Side-chain replacements in a minibinder against PilZ

The target was the pilus assembly protein PilZ from a gammaproteobacterium: MAISVKPGILPYHISDRATLYRSYMPYLKYGGLFVEIDKPYQLGDEIFLLLTLIDEPEKIPIAGEIVWVTPVNAQNNHKAGIGIHFTDNNEFMVTLREKIARYIQEIDASSLTQTM

The starting design was a 70-residue minibinder: MSEEERRVKRRVAEFLRRRGYDVRSIEDMELFPESDEDPNSYFVPVLYRGRAIVVRYRGDDDIELLFEFR

The two are predicted to dock like this:
């Protein structure tokens, strides 16, 4: 049925730059990511996030800890999700932050294409 | 489980044993391809004493311990 994900492994795909910009939490020590998912996670759970960015074939392995949980709220159309605090600072995390910065710059550049 | 998959898991188990981890079974390992375009490299989470150890396998001579969760 579902992918057997052990131990605390979460494959996740962010398919566009706008979602990446909204999901990224640069104010945490090594960064963080809000992930829209409706699964029973707990604060403090350790998680291995295997992130696919947009159309890149290489996956980015992220060690993280859940620092908040947002339950489903259909009344306000809020989606369930978890805030993941990145807990390591290695070559993958340096690469991740550089890619995010580049994608965010590309959003700004495209909005200056003309006086539309 | 394929024969190649079992072989890779055994190499990871051997790698971890040399580092002092008492890995007794490959049943709690799972292989995740590192890239959609390269099926020969893996991230390998391993359940060890109720916590996760994540190994990167890129070949029998290129195995690295990436993370160990509490």
């Amino acid at each position: 049925m579902a992918i057997s994900v052990k131990p605390g492994i979460l494959p996740y795909h962010i398919s566009d730059r706008a979602t990446l910009y909204r999901s990224y939490m640069p104010y945490l020590k090594y960064g963080g990511l809000f992930v829209e998912i409706d699964k029973p996670y707990q604060l403090g759970d350790e998680i291995f996030l295997l992130l696919t960015l947009i159309d890149e074939p290489e996956k980015i392995p992220i060690a993280g800890e859940i620092v908040w949980v947002t339950p489903v709220n259909a009344q306000n159309n809020h989606k369930a999700g978890i805030g993941i605090h990145f807990t390591d600072n290695n070559e993958f995390m340096v690469t991740l932050r550089e890619k995010i910065a580049r994608y965010i710059q590309e959003i700004d550049a495209s909005s200056l294409t003309q006086t539309m | 489980m394929s024969e190649e998959e079992r072989r890779v898991k055994r190499r990871v188990a051997e790698f971890l044993r040399r580092r002092g981890y008492d890995v007794r079974s490959i049943e709690d390992m799972e292989l995740f391809p590192e890239s959609d375009e390269d099926p020969n490299s893996y991230f390998v989470p391993v359940l060890y004493r109720g916590r996760a150890i994540v190994v990167r396998y890129r070949g029998d001579d290129d195995i690295e311990l990436l993370f160990e969760f509490r």

The site on the target comprised strand residues G8, I9, P11, E46, I47, F48, L50 and P61 to A63, along with loop residues V5 to P7, P57 to K59 and D88. The binder faced it with three strands and the adjoining loops. All structures and outcomes here were computed, not measured. Each trial was compared with the best design so far, called the parent, and every replacement was in the binder.

Trial 1 combined K9→A + F32→D + F69→L. The binder's helical K9 had no steady contact, its loop residue F32 lay against target I9 and L50, and F69, in the third strand, covered target E46, I47, F48 and A63. Predicted affinity fell, and the model could not place the binder reliably. Putting a charge against nonpolar I9 and L50 was a plausible cause, though this trial could not separate the replacements.

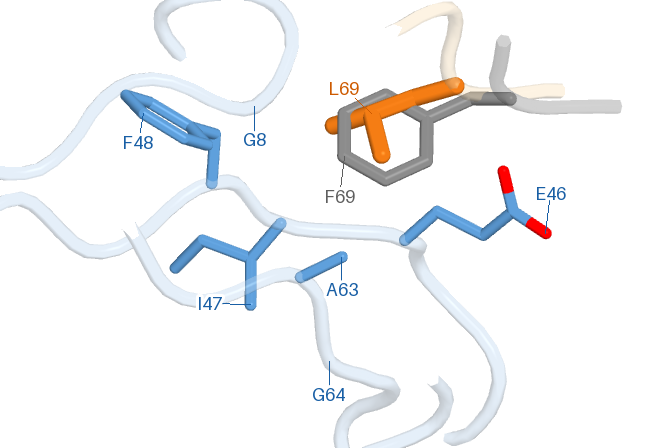
F69→L near target E46, I47, F48 and A63, with the old side chain gray, the new one orange and target residues blue. Only one of the repeated predictions is pictured each time, with dashes for its possible hydrogen bonds; the text goes by what most predictions agree on, which may be fewer bonds.

Trial 2 made F69→L alone, removing the same ring from target E46, I47, F48 and A63. Predicted affinity rose, and this design became the parent. Leucine still met E46, I47 and F48, suggesting that a smaller nonpolar group fitted more comfortably. The loss in trial 1 therefore probably involved the other replacements.

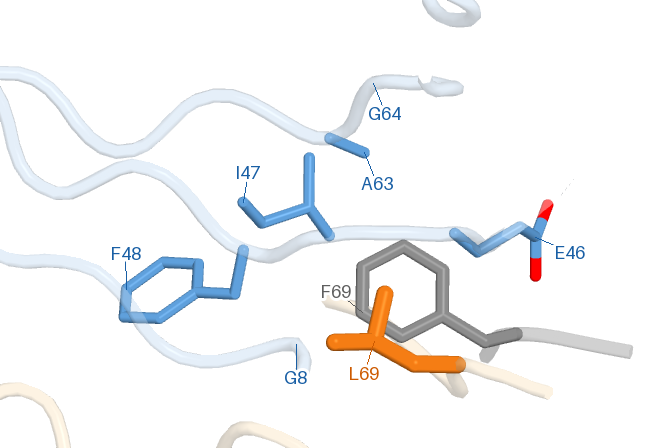
F69→L beside target E46, I47, F48 and A63.

In trial 3, L69→N replaced that leucine against target E46, I47 and F48. The result was expected to be a weaker binder. Asparagine touched E46 and hydrogen-bonded to the backbone of I47 but left F48. The new bond apparently did not repay the lost nonpolar packing.

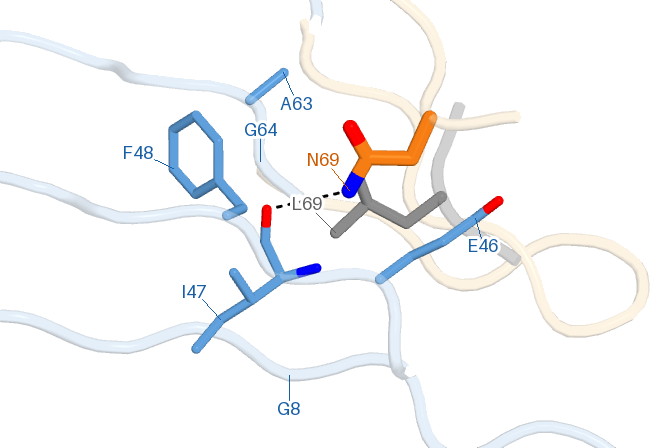
L69→N with target E46, I47 and F48.

Trial 4 introduced E34→I + E37→R + A52→L. In the binder's loop, E34 shared a backbone hydrogen bond with target K59 and E37 rested on target P57; A52, in the second strand, touched target I9. The model rated this design more likely to bind, and it became the parent. I34 kept the backbone bond and added packing against target E58, while R37 and L52 kept their predecessors' partners. Binder P33 gained a backbone bond to K59 as binder D36 lost its hold on P57. Added nonpolar surface and less negative charge near E58 may both have helped, but no single replacement could be credited.

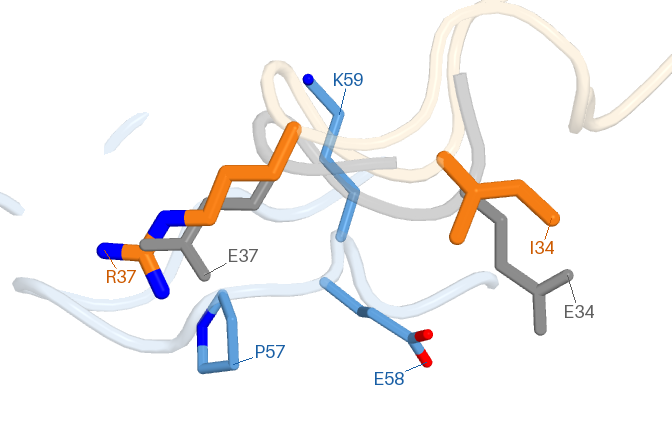
E34→I + E37→R alongside target P57, E58 and K59.

Trial 5, V54→P, changed a second-strand valine that leaned on target F48. Predicted affinity fell sharply. Proline still touched F48, so the contacts offered no explanation. Proline lacks a backbone NH and restricts backbone angles, and it may have distorted the strand.

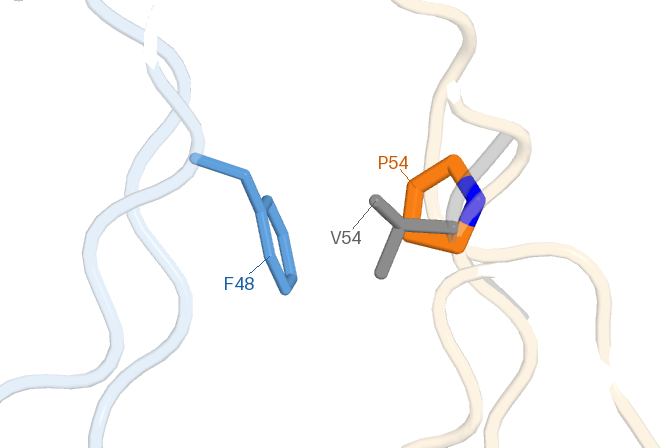
V54→P next to target F48.

Trial 6 joined D28→Q + P45→Q + L69→I. The binder's loop residue D28 grazed target K6, P45 in the first strand met target I9 and F48, and L69 lay on target E46, I47, F48 and A63. This design was far less likely to bind, by the model, and no trustworthy complex emerged. A polar amide on a nonpolar patch or the altered branching at position 69 could have contributed.

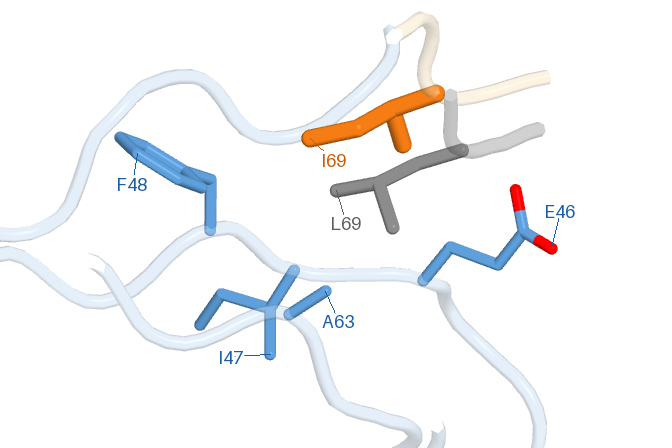
L69→I with target E46, I47, F48 and A63.

Trial 7 changed the same positions, near target K6, I9 and the E46 to F48 stretch, with D28→N + P45→I + L69→R. A much weaker binder was predicted. N28 had no steady partner, I45 kept target I9 and F48, and binder L52 reached target P7. R69 only brushed target E46, and binder R70 lost its backbone bond to that residue. The lost packing at position 69 was a likely contributor, in keeping with trial 3.

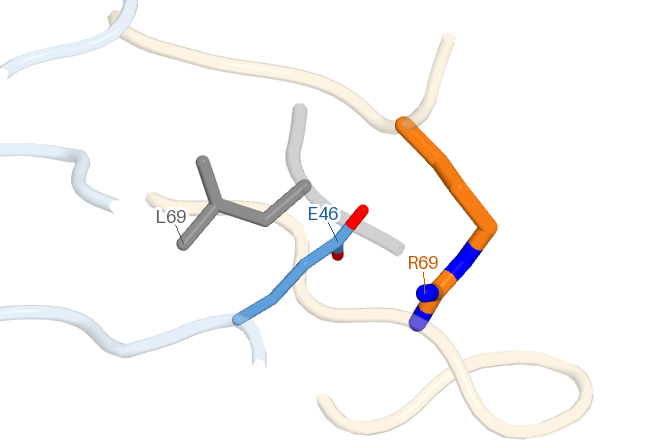
L69→R near target E46, with the old binder laid onto the new pose.

Trial 8 made F43→M + L52→F + R56→H. The binder's first-strand F43 contacted target L50, K59 and P61, L52 touched target I9, and second-strand R56 skimmed target E91 and F92. Predicted affinity fell. M43 shifted to target F48, P61 and F92, F52 met G8 and I9, and H56 met F92. Binder D36 regained target P57, but binder P33 and S35 lost hydrogen bonds and I34 left target E58. The loosened loop may have outweighed the new packing.

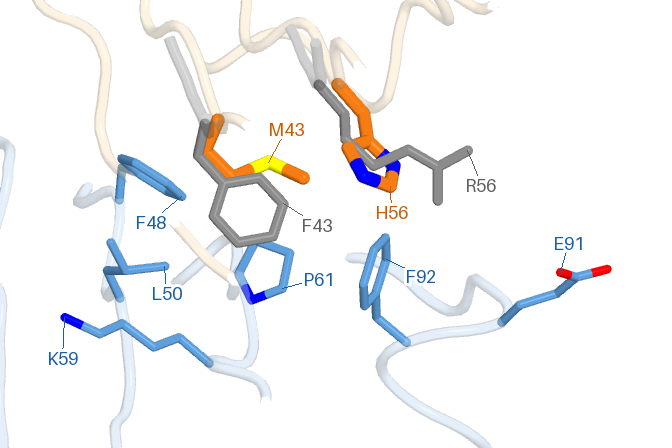
F43→M + R56→H among target F48, L50, K59, P61, E91 and F92.

In trial 9, F43→Y added a hydroxyl to the ring lying on target L50, K59 and P61. Predicted affinity hardly changed, and the parent was retained. Tyrosine preserved the packing and hydrogen-bonded to the K59 backbone, while binder E64 came close to the like-charged target E91. Any gain from the bond may have been offset by that repulsion or by the cost of stripping water from the hydroxyl.

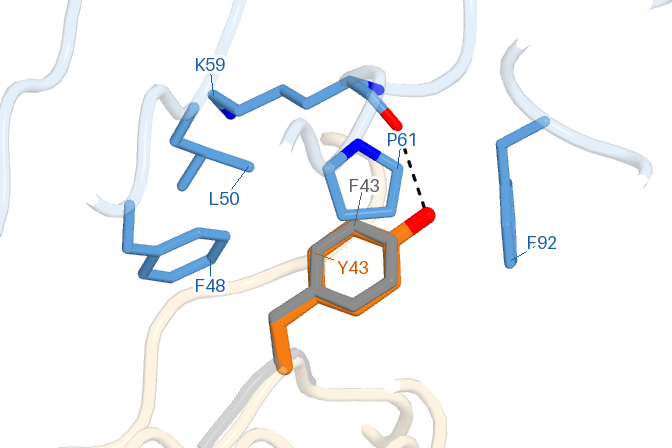
F43→Y with target L50, K59 and P61.

Trial 10 combined F32→D + P33→I + R58→Y. Binder F32 covered target I9 and L50, P33 bonded through its backbone to target K59, and second-strand R58 had no steady contact. The design was expected to bind much more weakly. D32 retained only L50, I33 scarcely reached K59, and Y58 found no partner. F32→D had now appeared in two losses, which suggested a need for nonpolar bulk there, although it was never tested alone.

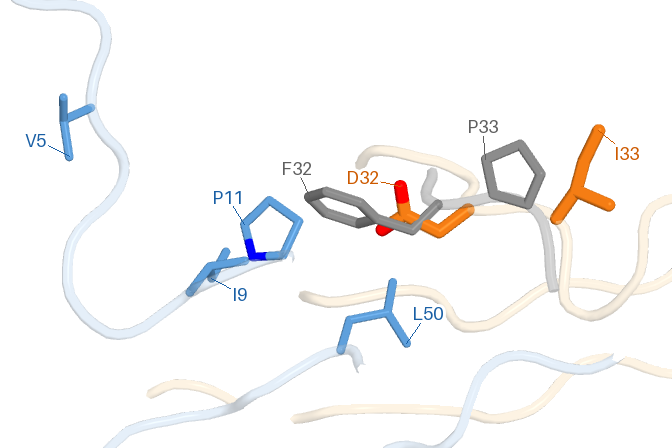
F32→D + P33→I near target I9, P11 and L50.

Trial 11 consisted of I34→L + F43→W + V54→L. Binder I34 touched target E58 and bonded to the K59 backbone, F43 lay on target L50, K59 and P61, and V54 met target F48. Predicted affinity dropped steeply. L34 kept its bond but left E58, W43 left K59, and binder P33 and S35 lost their hydrogen bonds. Binder L54 added P61 and L52 added F48. The bulkier strand residues may have pushed the loop out of place.

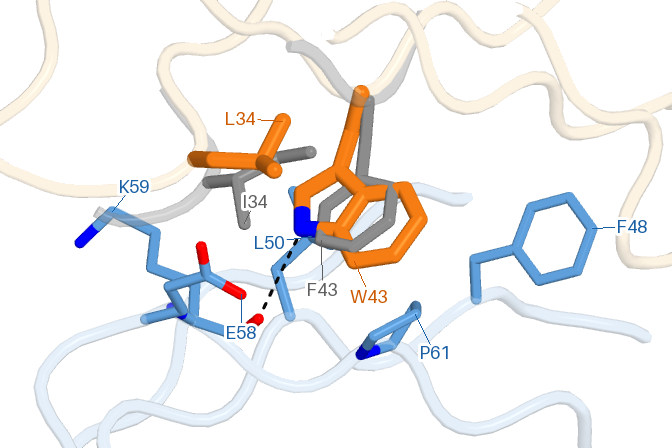
F43→W + I34→L with target L50, E58, K59 and P61.

Trial 12, L47→R, changed a first-strand leucine that had no steady target contact in the parent. The model predicted a stronger binder, which became the new parent. Arginine packed against target V5 and hydrogen-bonded to the backbone of P7. Binder L52 also gained target P7 and F48, and binder L69 gained P7. A long side chain with a hydrogen-donating tip seemed to secure the target's N-terminal segment against the binder.

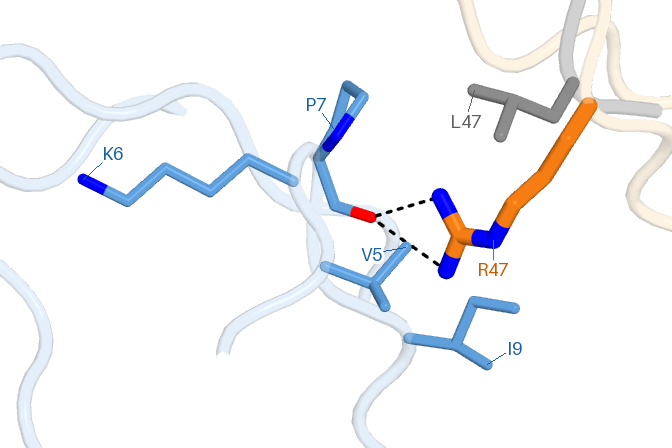
L47→R beside target V5, K6, P7 and I9.

Trial 13 made F67→M in the third strand, where the ring covered target F48, P61, I62 and A63. The design was about as likely to bind, by the model, and was not carried forward. Methionine kept all but I62, binder L66 left target P61, and binder R47 added a bond to the target K6 backbone. A flexible nonpolar chain could apparently stand in for this ring.

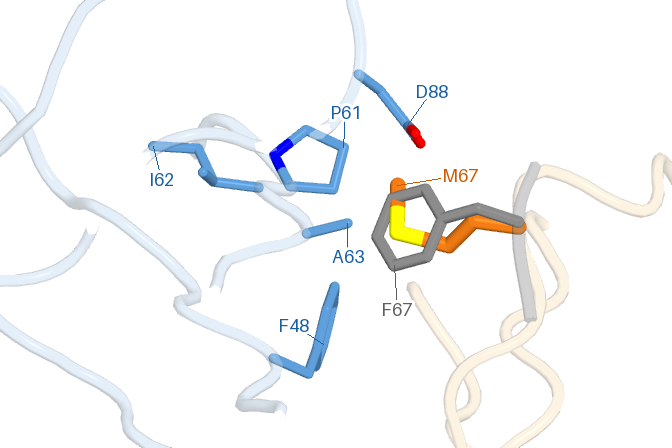
F67→M against target F48, P61, I62 and A63.

In trial 14, F43→L replaced the ring contacting target L50, K59 and P61. A large fall in predicted affinity followed. Leucine reached only P61. Since tyrosine had been tolerated, the position seemed to need a ring of about phenylalanine's size to span these residues.

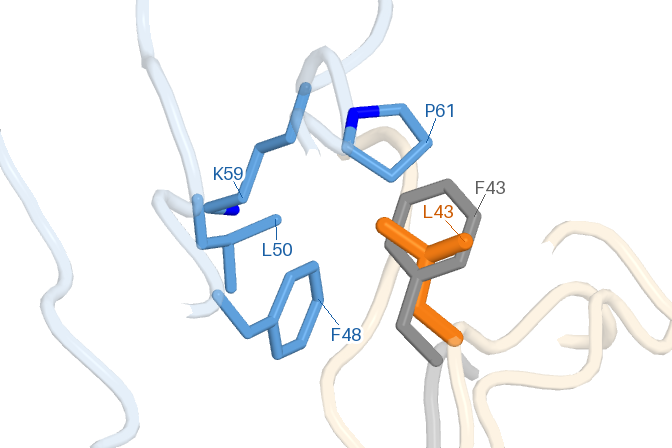
F43→L with target L50, K59 and P61.

Trial 15 brought together R58→W + F67→W + L69→M. Binder R58 now formed a salt bridge with target E58, F67 covered target F48 and P61 to A63, and L69 met target P7, E46 to F48 and A63. The outcome was a far weaker predicted binder. W58 lost the salt bridge, W67 traded I62 for target F92, and M69 left P7. Binder F32 and D36 gained contacts, but I34, R47 and L66 lost packing. The missing charge pair and crowding by tryptophan were both possible causes.

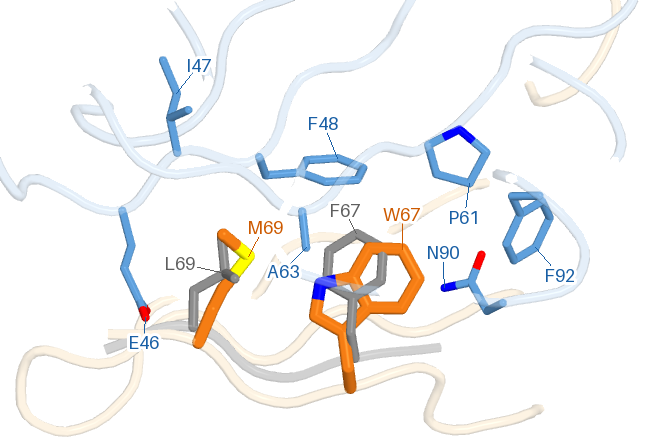
F67→W + L69→M among target E46, I47, F48, P61, A63 and F92.

Trial 16, P45→A, removed the proline touching target I9 and F48. Predicted affinity held about level, and the parent stayed. Alanine kept only F48, so this position's contact with I9 appeared dispensable.

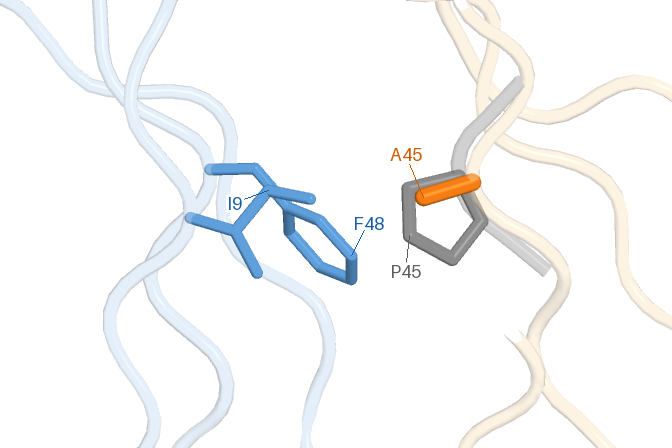
P45→A near target I9 and F48.

Trial 17 made R47→F, replacing the arginine that met target V5 and the P7 backbone. The model found this design less likely to bind. Phenylalanine touched target K6 and I9, and binder D28 gained a backbone bond to K6, but the contacts that binder L52 and L69 had acquired in trial 12 disappeared. Like leucine, the ring could not donate a hydrogen bond to P7, which probably explained arginine's advantage over both.

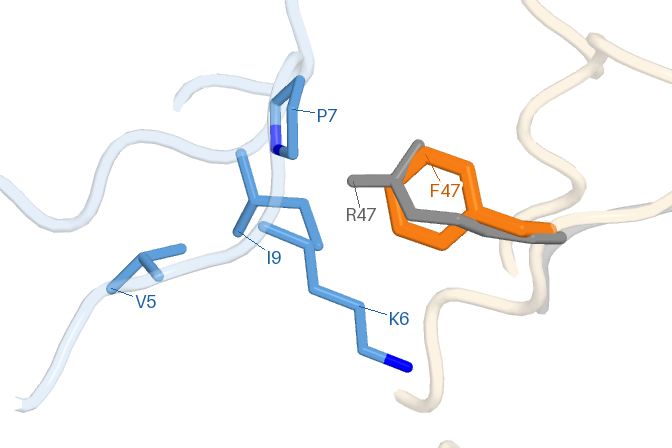
R47→F beside target V5, K6, P7 and I9.

In trial 18, D36→N neutralized a binder loop residue that only grazed target P57. Predicted affinity was essentially unchanged, and the parent was kept. Asparagine made the same glancing contact, suggesting that the charge mattered little.

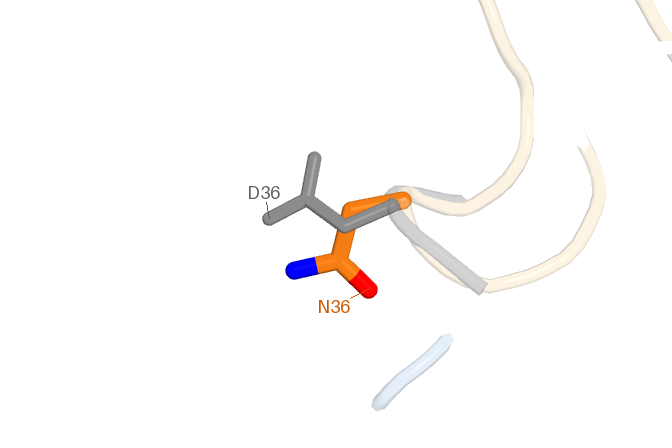
D36→N, with no target residue close enough to be drawn.

The best design was that of trial 12, carrying E34→I + E37→R + L47→R + A52→L + F69→L. Its interface was modelled with confidence, and its predicted affinity was far above that of the starting design.

Final sequence: MSEEERRVKRRVAEFLRRRGYDVRSIEDMELFPISDRDPNSYFVPVRYRGRLIVVRYRGDDDIELLFELR

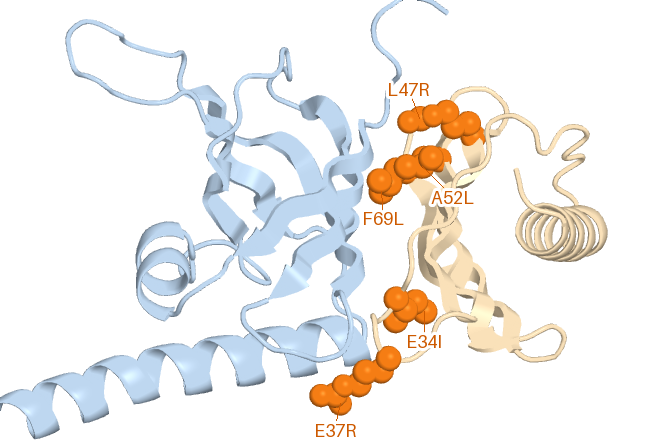
The final complex, with the target pale blue, the binder pale orange and side chains that differ from the start as orange spheres.

For this target, the predictions favored nonpolar packing across I9, F48, L50 and P61, bordered by hydrogen bonds to the target's backbone. The clearest preferences in the binder were phenylalanine or tyrosine at 43, leucine at 69, and arginine at 47 to reach target P7. Phenylalanine or methionine served at 67, and proline or alanine at 45. With less certainty, the predictions favored keeping F32, L52 and V54, the binder's P33 to S35 loop against target P57 to K59, and the salt bridge from binder R58 to target E58. They disfavored proline at 54, leucine at 43, phenylalanine at 47 and a polar residue at 69. Aspartate at 32 and tryptophan at 43, 58 or 67 appeared only in combinations that lowered predicted affinity, and so warranted caution.